User: How can a small protein hold a surface that mixes greasy tryptophans and prolines with charged side chains and exposed backbone? The target is a DUF6527 family protein from Bradyrhizobium, possibly just one domain of it.

Target: MKNWVRQLLEAIGWIPRTELVAVISEDHPDQASLSPGVLHVVGGKDYQKWAYLKCPCKCGAVIMLSLATTRRPNWEVAVDWLNRPTVRPSVWQTDGCYSHFWINEGHVKWVKDTGTRPPLKNFYA

Starting minibinder: DEDEDEDLKKYKIVLQPQLKKDGNTYEVWVKALDKNGNEVTDKKKLKKILKKVAKDWKKAYPDKKIIAFRIYGKLPPQ

Modelled complex:
Amino acid sequence: MKNWVRQLLEAIGWIPRTELVAVISEDHPDQASLSPGVLHVVGGKDYQKWAYLKCPCKCGAVIMLSLATTRRPNWEVAVDWLNRPTVRPSVWQTDGCYSHFWINEGHVKWVKDTGTRPPLKNFYA
Amino acid sequence: DEDEDEDLKKYKIVLQPQLKKDGNTYEVWVKALDKNGNEVTDKKKLKKILKKVAKDWKKAYPDKKIIAFRIYGKLPPQ
Repeated sequence: MKNWVRQLLEAIGWIPRTELVAVISEDHPDQASLSPGVLHVVGGKDYQKWAYLKCPCKCGAVIMLSLATTRRPNWEVAVDWLNRPTVRPSVWQTDGCYSHFWINEGHVKWVKDTGTRPPLKNFYA
Repeated sequence: DEDEDEDLKKYKIVLQPQLKKDGNTYEVWVKALDKNGNEVTDKKKLKKILKKVAKDWKKAYPDKKIIAFRIYGKLPPQ
């Protein structure tokens, strides 16, 4: 329902085109068939466990973020009325492309150090 | 220090940096896996690992503000 409203607002130019749309389900996604441009939230009415997305750099990697409040590190996902996710803190993919970005209301904002290998990983791998 | 590097080569270091909401400060989460893939829990070993990670991070990213280097973990109950 809300997806068609968002698409209308994008078409008339009132909001910028959305890069990531949230989908909420109690089931974990099939990672091989996860659609680009979707942030899958594993959770229910009153809880969130995980977020999954394909890396926005289009490398094909699946990023899995813990949303658990009882464990660290964790992230928080807020989904607005247009199904646009905001993720905090930043996402830095440490296995592969080293993409580093924010997700703001369904948009990817790249951090300047994206693609930079964090220290120690390859030294000890 | 090369002696420290040799000691740490027997571990796989897993890092998860997080740039906090302020856009300026980092919290860096760390765990170490031994050759069998088991998480290292010995506090003396973990302290040495954290010191090395902190030293290497500061050399690589001298301009980044670091709140802490922390071990992956479970928070205590409320």

Reply: It has to cover the greasy patches while giving buried polar groups hydrogen-bond partners. None of these binders has been made or tested, so structures and binding effects alike are predictions.

User: The first candidate changes the binder's D to R at position 5, Y to R at position 11 and Q to M at position 18. Which way does binding move?

Reply: Sharply downward in the prediction, with no reliable pose. Binder Q18 normally hydrogen-bonds to the target's N74 backbone and rests against W75 and P89, while D5 and Y11 hardly engage. Methionine lacks that amide, but the mutations cannot be separated here.

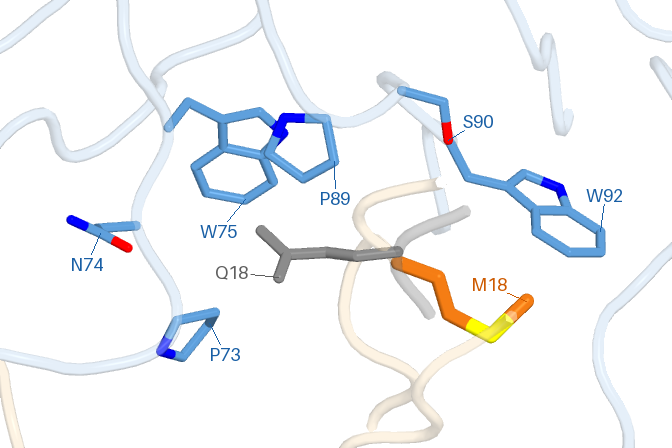
Q to M at position 18, overlaid on the earlier pose near target N74, W75 and P89, with the old side chain gray, the new orange and the target blue. These views use one predicted model apiece and draw its polar contacts as dashes; only those that persist from model to model count as bonds in the text.

User: Would L to I at position 15, Y to P at position 26 and L to F at position 75 hurt the grip?

Reply: Yes, predicted binding weakens greatly and the pose becomes uncertain. Binder L15 only grazes the target, L75 lies against target T70 and R72, and binder Y26 covers target W92 and H100 while hydrogen-bonding to D113. Proline loses that ring and suits strands poorly, making it a plausible culprit.

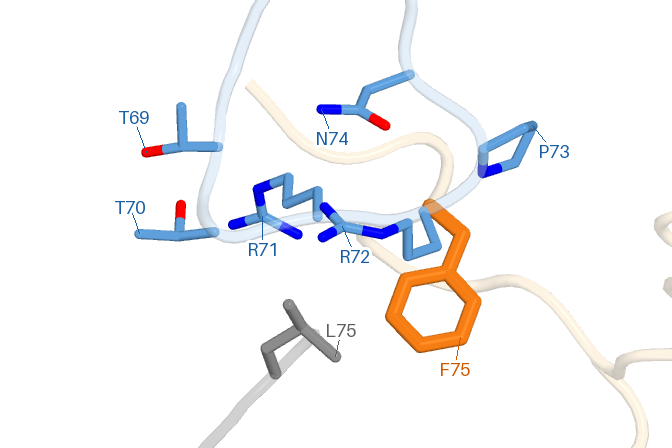
L to F at position 75, overlaid on the earlier pose near target T70 and R72.

User: Where does Q to N at position 18 land relative to the running best?

Reply: Far below it, with no dependable binding mode predicted. Asparagine keeps the amide but is a carbon shorter, so reaching the target's N74 backbone probably takes glutamine's length.

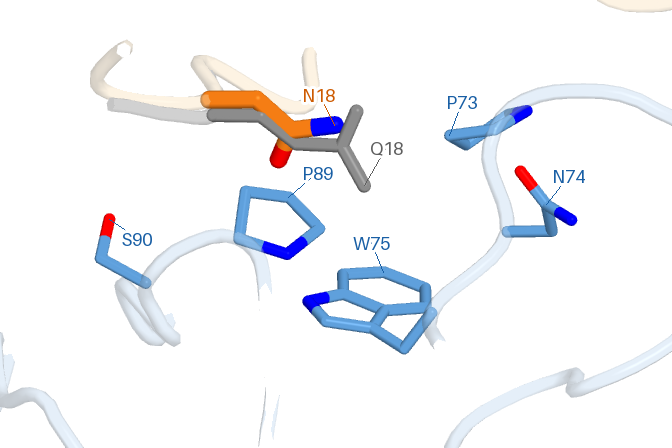
Q to N at position 18, with target N74, W75 and P89.

User: What direction does binding take with K to D at position 9, K to D at position 21 and W to F at position 57?

Reply: Upward, the prediction says, and this becomes the running best. Binder D21 forms a salt bridge with target R88, where lysine had put like charges together. Binder D9 gains a hydrogen bond to target N122, and binder F57 keeps target P119 but leaves W92. The charge pairing is appealing, though no mutation is isolated.

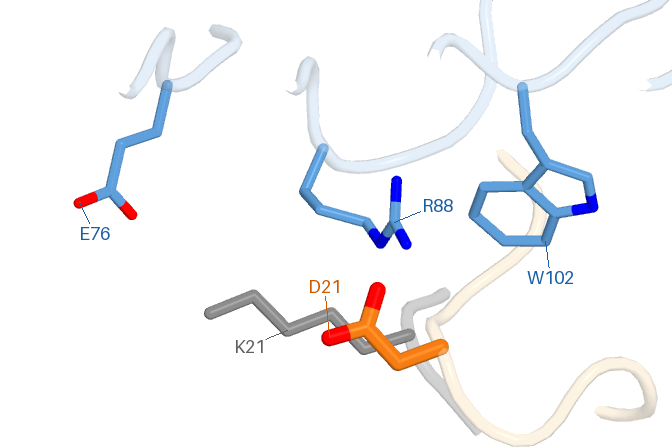
K to D at position 21, with target E76, R88 and W102.

User: Is the hold weakened by Y to F at position 11, Q to E at position 18 and Y to L at position 61?

Reply: Yes, severely in the model, which finds no convincing pose. Binder Y11 is peripheral, and binder Y61 had leaned on target P119. Glutamate matches glutamine's length but cannot donate a hydrogen bond, which may matter beside the target's N74 backbone.

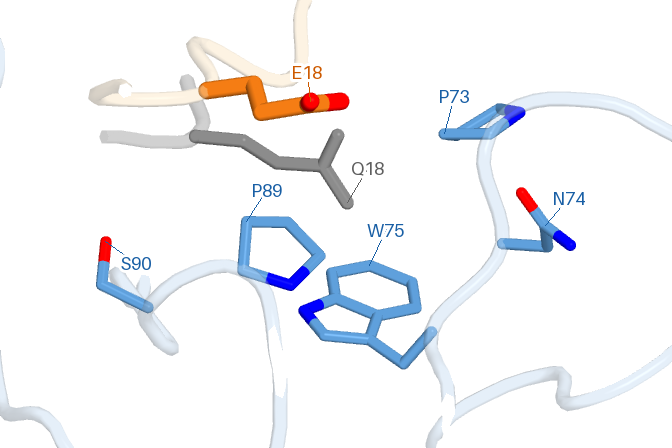
Q to E at position 18, with target N74, W75 and P89.

User: How does I to V at position 13 compare with the running best?

Reply: It is predicted to land above it and takes its place. The isoleucine made backbone hydrogen bonds with target N122 and Y124, whereas valine nestles against L120 and F123. Binder P17 also gains target P118, suggesting that the target's tail settles differently.

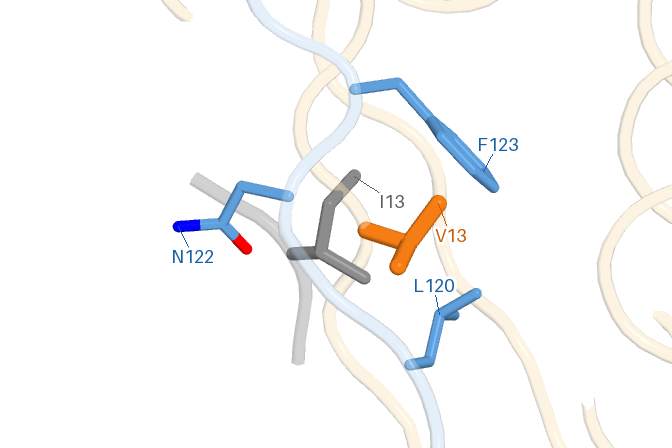
I to V at position 13, with target L120, N122 and F123.

User: Which way does L to I at position 19 push binding?

Reply: Far downward, as modelled. Leucine touches target W102 and V111 while its backbone hydrogen-bonds to S90. Isoleucine retains only W102, and the pose shifts. Branching next to the backbone may spoil the fit.

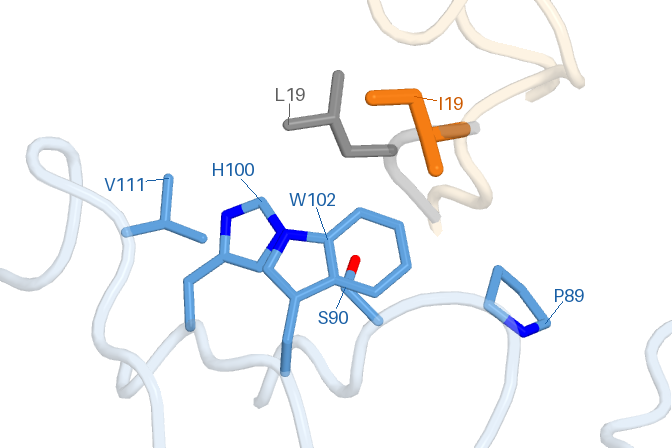
L to I at position 19, with target S90, W102 and V111.

User: Would V to I at position 13, D to E at position 56 and Y to W at position 72 loosen the grip?

Reply: Yes, weaker binding is expected. Binder I13 trades side-chain packing for its earlier backbone bonds, and binder E56 stays on target L120. Binder W72 moves onto target P73, giving up tyrosine's packing and backbone bond with R72. Any of these could contribute.

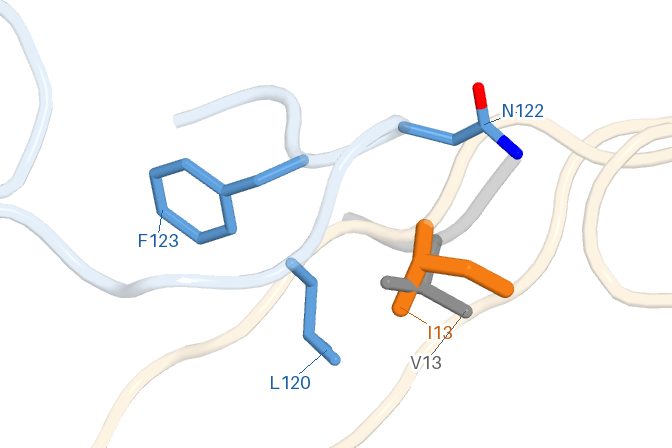
V to I at position 13, with target L120, N122 and F123.

User: Where does Y to W at position 72 fall by itself?

Reply: Far below the running best in predicted binding. Tryptophan again leaves target R72 for P73, and binder I71 loses P73. In this setting the larger ring seems to displace its neighbor.

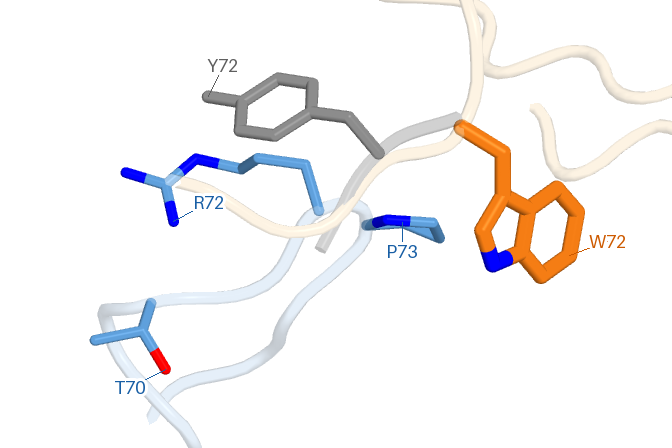
Y to W at position 72, with target T70, R72 and P73.

User: How does binding respond to Y to F at position 61?

Reply: It deteriorates greatly in the prediction. In the running best, the tyrosine hydrogen-bonds to target D113. Phenylalanine still touches target W92 and P119, but the pose shifts and binder Y26 also loses its D113 bond. The hydroxyl apparently helps position this region.

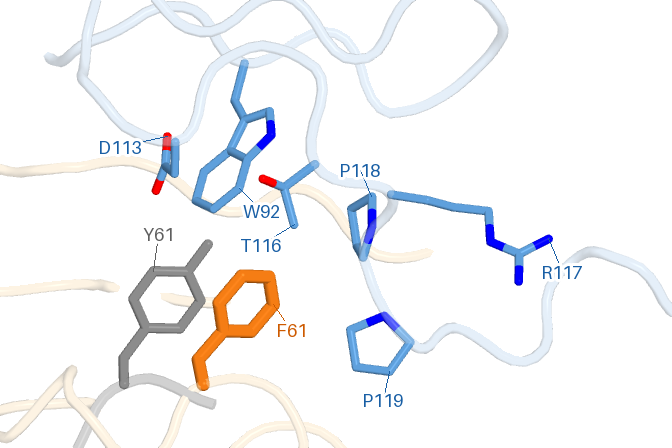
Y to F at position 61, with target W92, D113 and P119.

User: Does L to V at position 19 cost any grip?

Reply: Yes, modelled binding weakens, though less than with isoleucine. Valine likewise keeps target W102, loses S90 and V111, and shifts the pose. Both replacements branch close to the backbone, so shape appears to matter beyond greasiness.

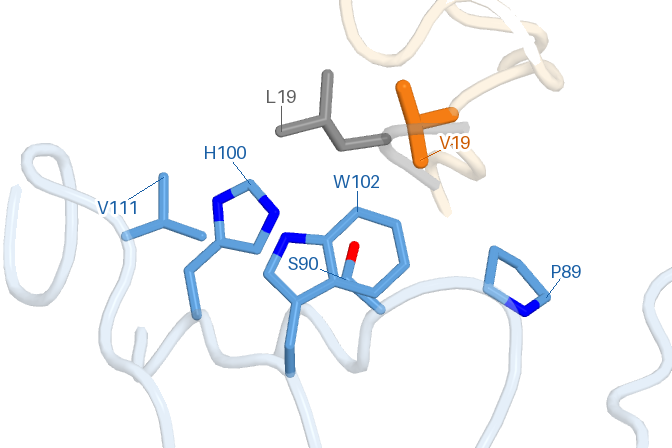
L to V at position 19, with target S90, W102 and V111.

User: Where does a candidate with Q to V at position 16, Q to I at position 18 and G to E at position 73 stand?

Reply: Far below the running best, by prediction. Binder V16 and I18 preserve the packing around target W75 but lose the hydrogen bonds to the W92 and N74 backbones. Binder E73 gains a backbone bond with target R72, which may be too little compensation.

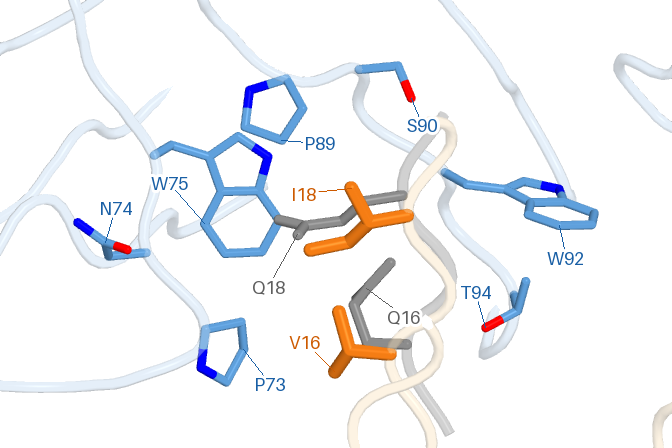
Q to V at position 16 and Q to I at position 18, with target N74, W75 and W92.

User: Does D to E at position 56 move binding either way?

Reply: No directional change is predicted, and the running best stays. Both acids rest against target L120, so the extra carbon seems tolerated.

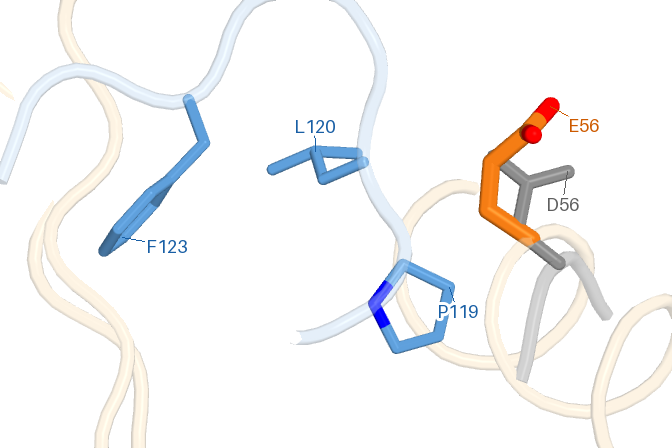
D to E at position 56, with target P119, L120 and F123.

User: Would K to N at position 10, W to H at position 29 and P to K at position 76 harm binding?

Reply: Yes, a large loss is computed. Position 10 stays clear of the target, and binder H29 still meets target R72 and P73, with a smaller ring. Binder K76 abandons proline's packing on target K49, W50 and A68 and its backbone bond to W50, a likely contributor.

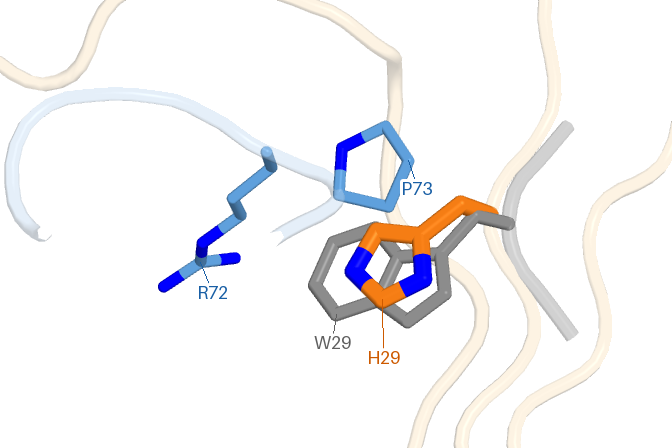
W to H at position 29, with target R72 and P73.

User: How do K to R at position 12, L to I at position 19 and L to F at position 33 place together?

Reply: Far below the running best in the model. Binder R12 loses target Y124, and position 33 remains outside the interface. Binder I19 again loses target S90 and V111 as the pose shifts, which could alone explain the drop.

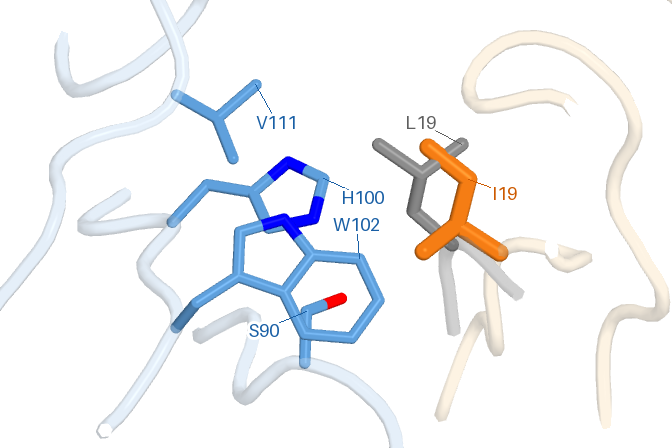
L to I at position 19, with target S90, H100, W102 and V111.

User: Which direction follows from V to I at position 13, F to M at position 69 and Y to W at position 72?

Reply: Upward in predicted binding, giving a new running best. Binder I13 now keeps the packing on target L120 and F123 and adds a backbone bond with Y124. Binder W72 preserves the backbone bond with target R72 and spreads across T70 and R71. Position 69 makes no steady target contact before or after. Methionine might help tryptophan settle by altering the binder's own packing, but the contacts do not establish that.

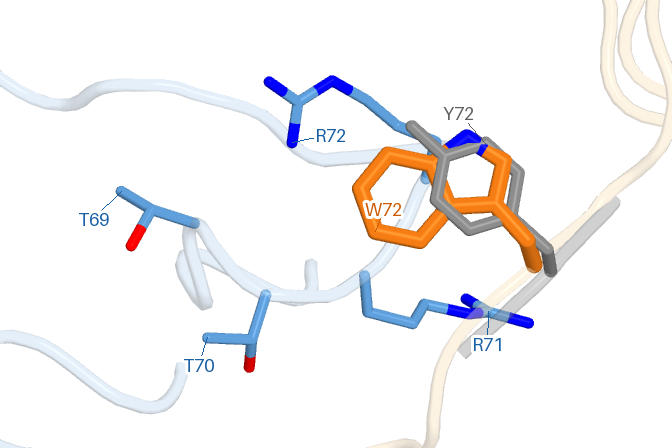
Y to W at position 72, with target T70, R71 and R72.

User: Is the grip hurt by D to G at position 21, D to L at position 56 and I to Y at position 71?

Reply: Yes, it is expected to weaken greatly. Binder G21 forfeits the salt bridge to target R88, and binder Y71 loses target P73, while binder L56 stays on target L120. Either loss could be responsible.

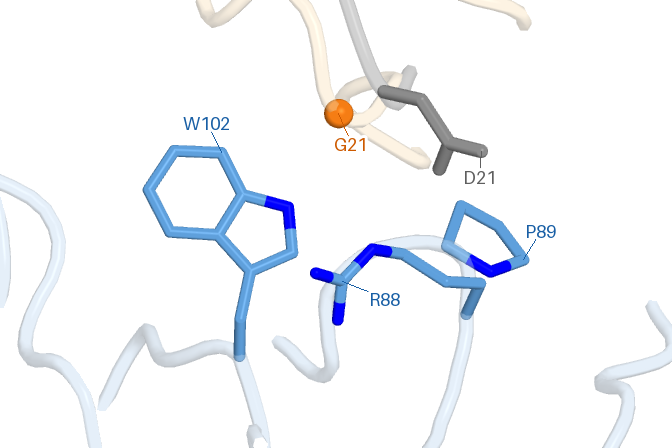
D to G at position 21, with target R88, P89 and W102.

User: Where do L to F at position 15, V to I at position 53 and P to V at position 76 leave the design?

Reply: Far below the running best, as predicted. Binder F15 reaches target T94 but loses leucine's contact with F123 and backbone bond with Y124. Binder I53 keeps target L120. Binder V76, like lysine earlier, lets go of the patch around target W50. The blame cannot be divided.

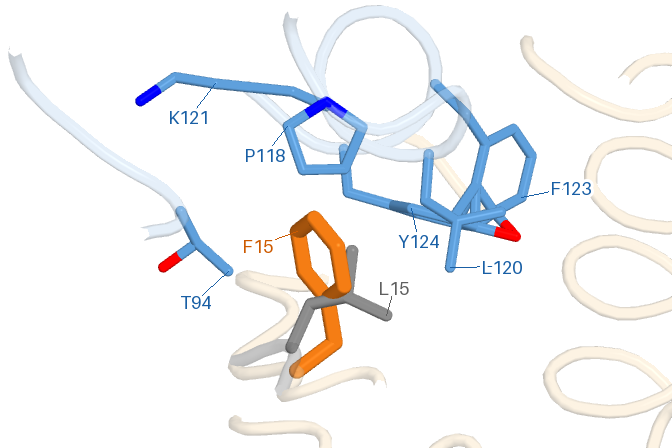
L to F at position 15, with target T94, L120, F123 and Y124.

User: Which design is best overall?

Reply: The one carrying D9, D21, F57, M69 and W72, with I13 restored. It has a confidently modelled interface and is predicted to bind far better than the start.

Final binder: DEDEDEDLDKYKIVLQPQLKDDGNTYEVWVKALDKNGNEVTDKKKLKKILKKVAKDFKKAYPDKKIIAMRIWGKLPPQ

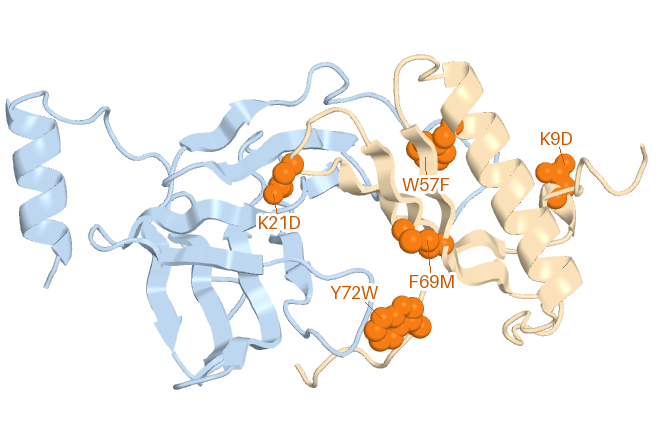
The final complex, with the target pale blue, the binder pale orange and side chains that differ from the start as orange spheres.

User: What does this target want from a binder?

Reply: The predictions favor a first strand with glutamine at 18, reaching the target's N74 backbone, and leucine at 19, lying against W102 and V111 while bonding to S90. They also favor tyrosine at 61, whose hydroxyl meets target D113. Single mutations support each of these choices.

Evidence from combined mutations points more tentatively to glutamine at 16, an acid at 21 facing target R88, tyrosine at 26, aliphatic side chains at 13 and 15 against target L120 and F123, and proline at 76 beside target W50. Position 56 accepts either acid, and tryptophan at 72 is favored only in the company of I13 and M69.

The predictions argue against shortening the amide at 18 or replacing it, putting isoleucine or valine at 19, and removing the hydroxyl at 61. Even conservative swaps can be costly there.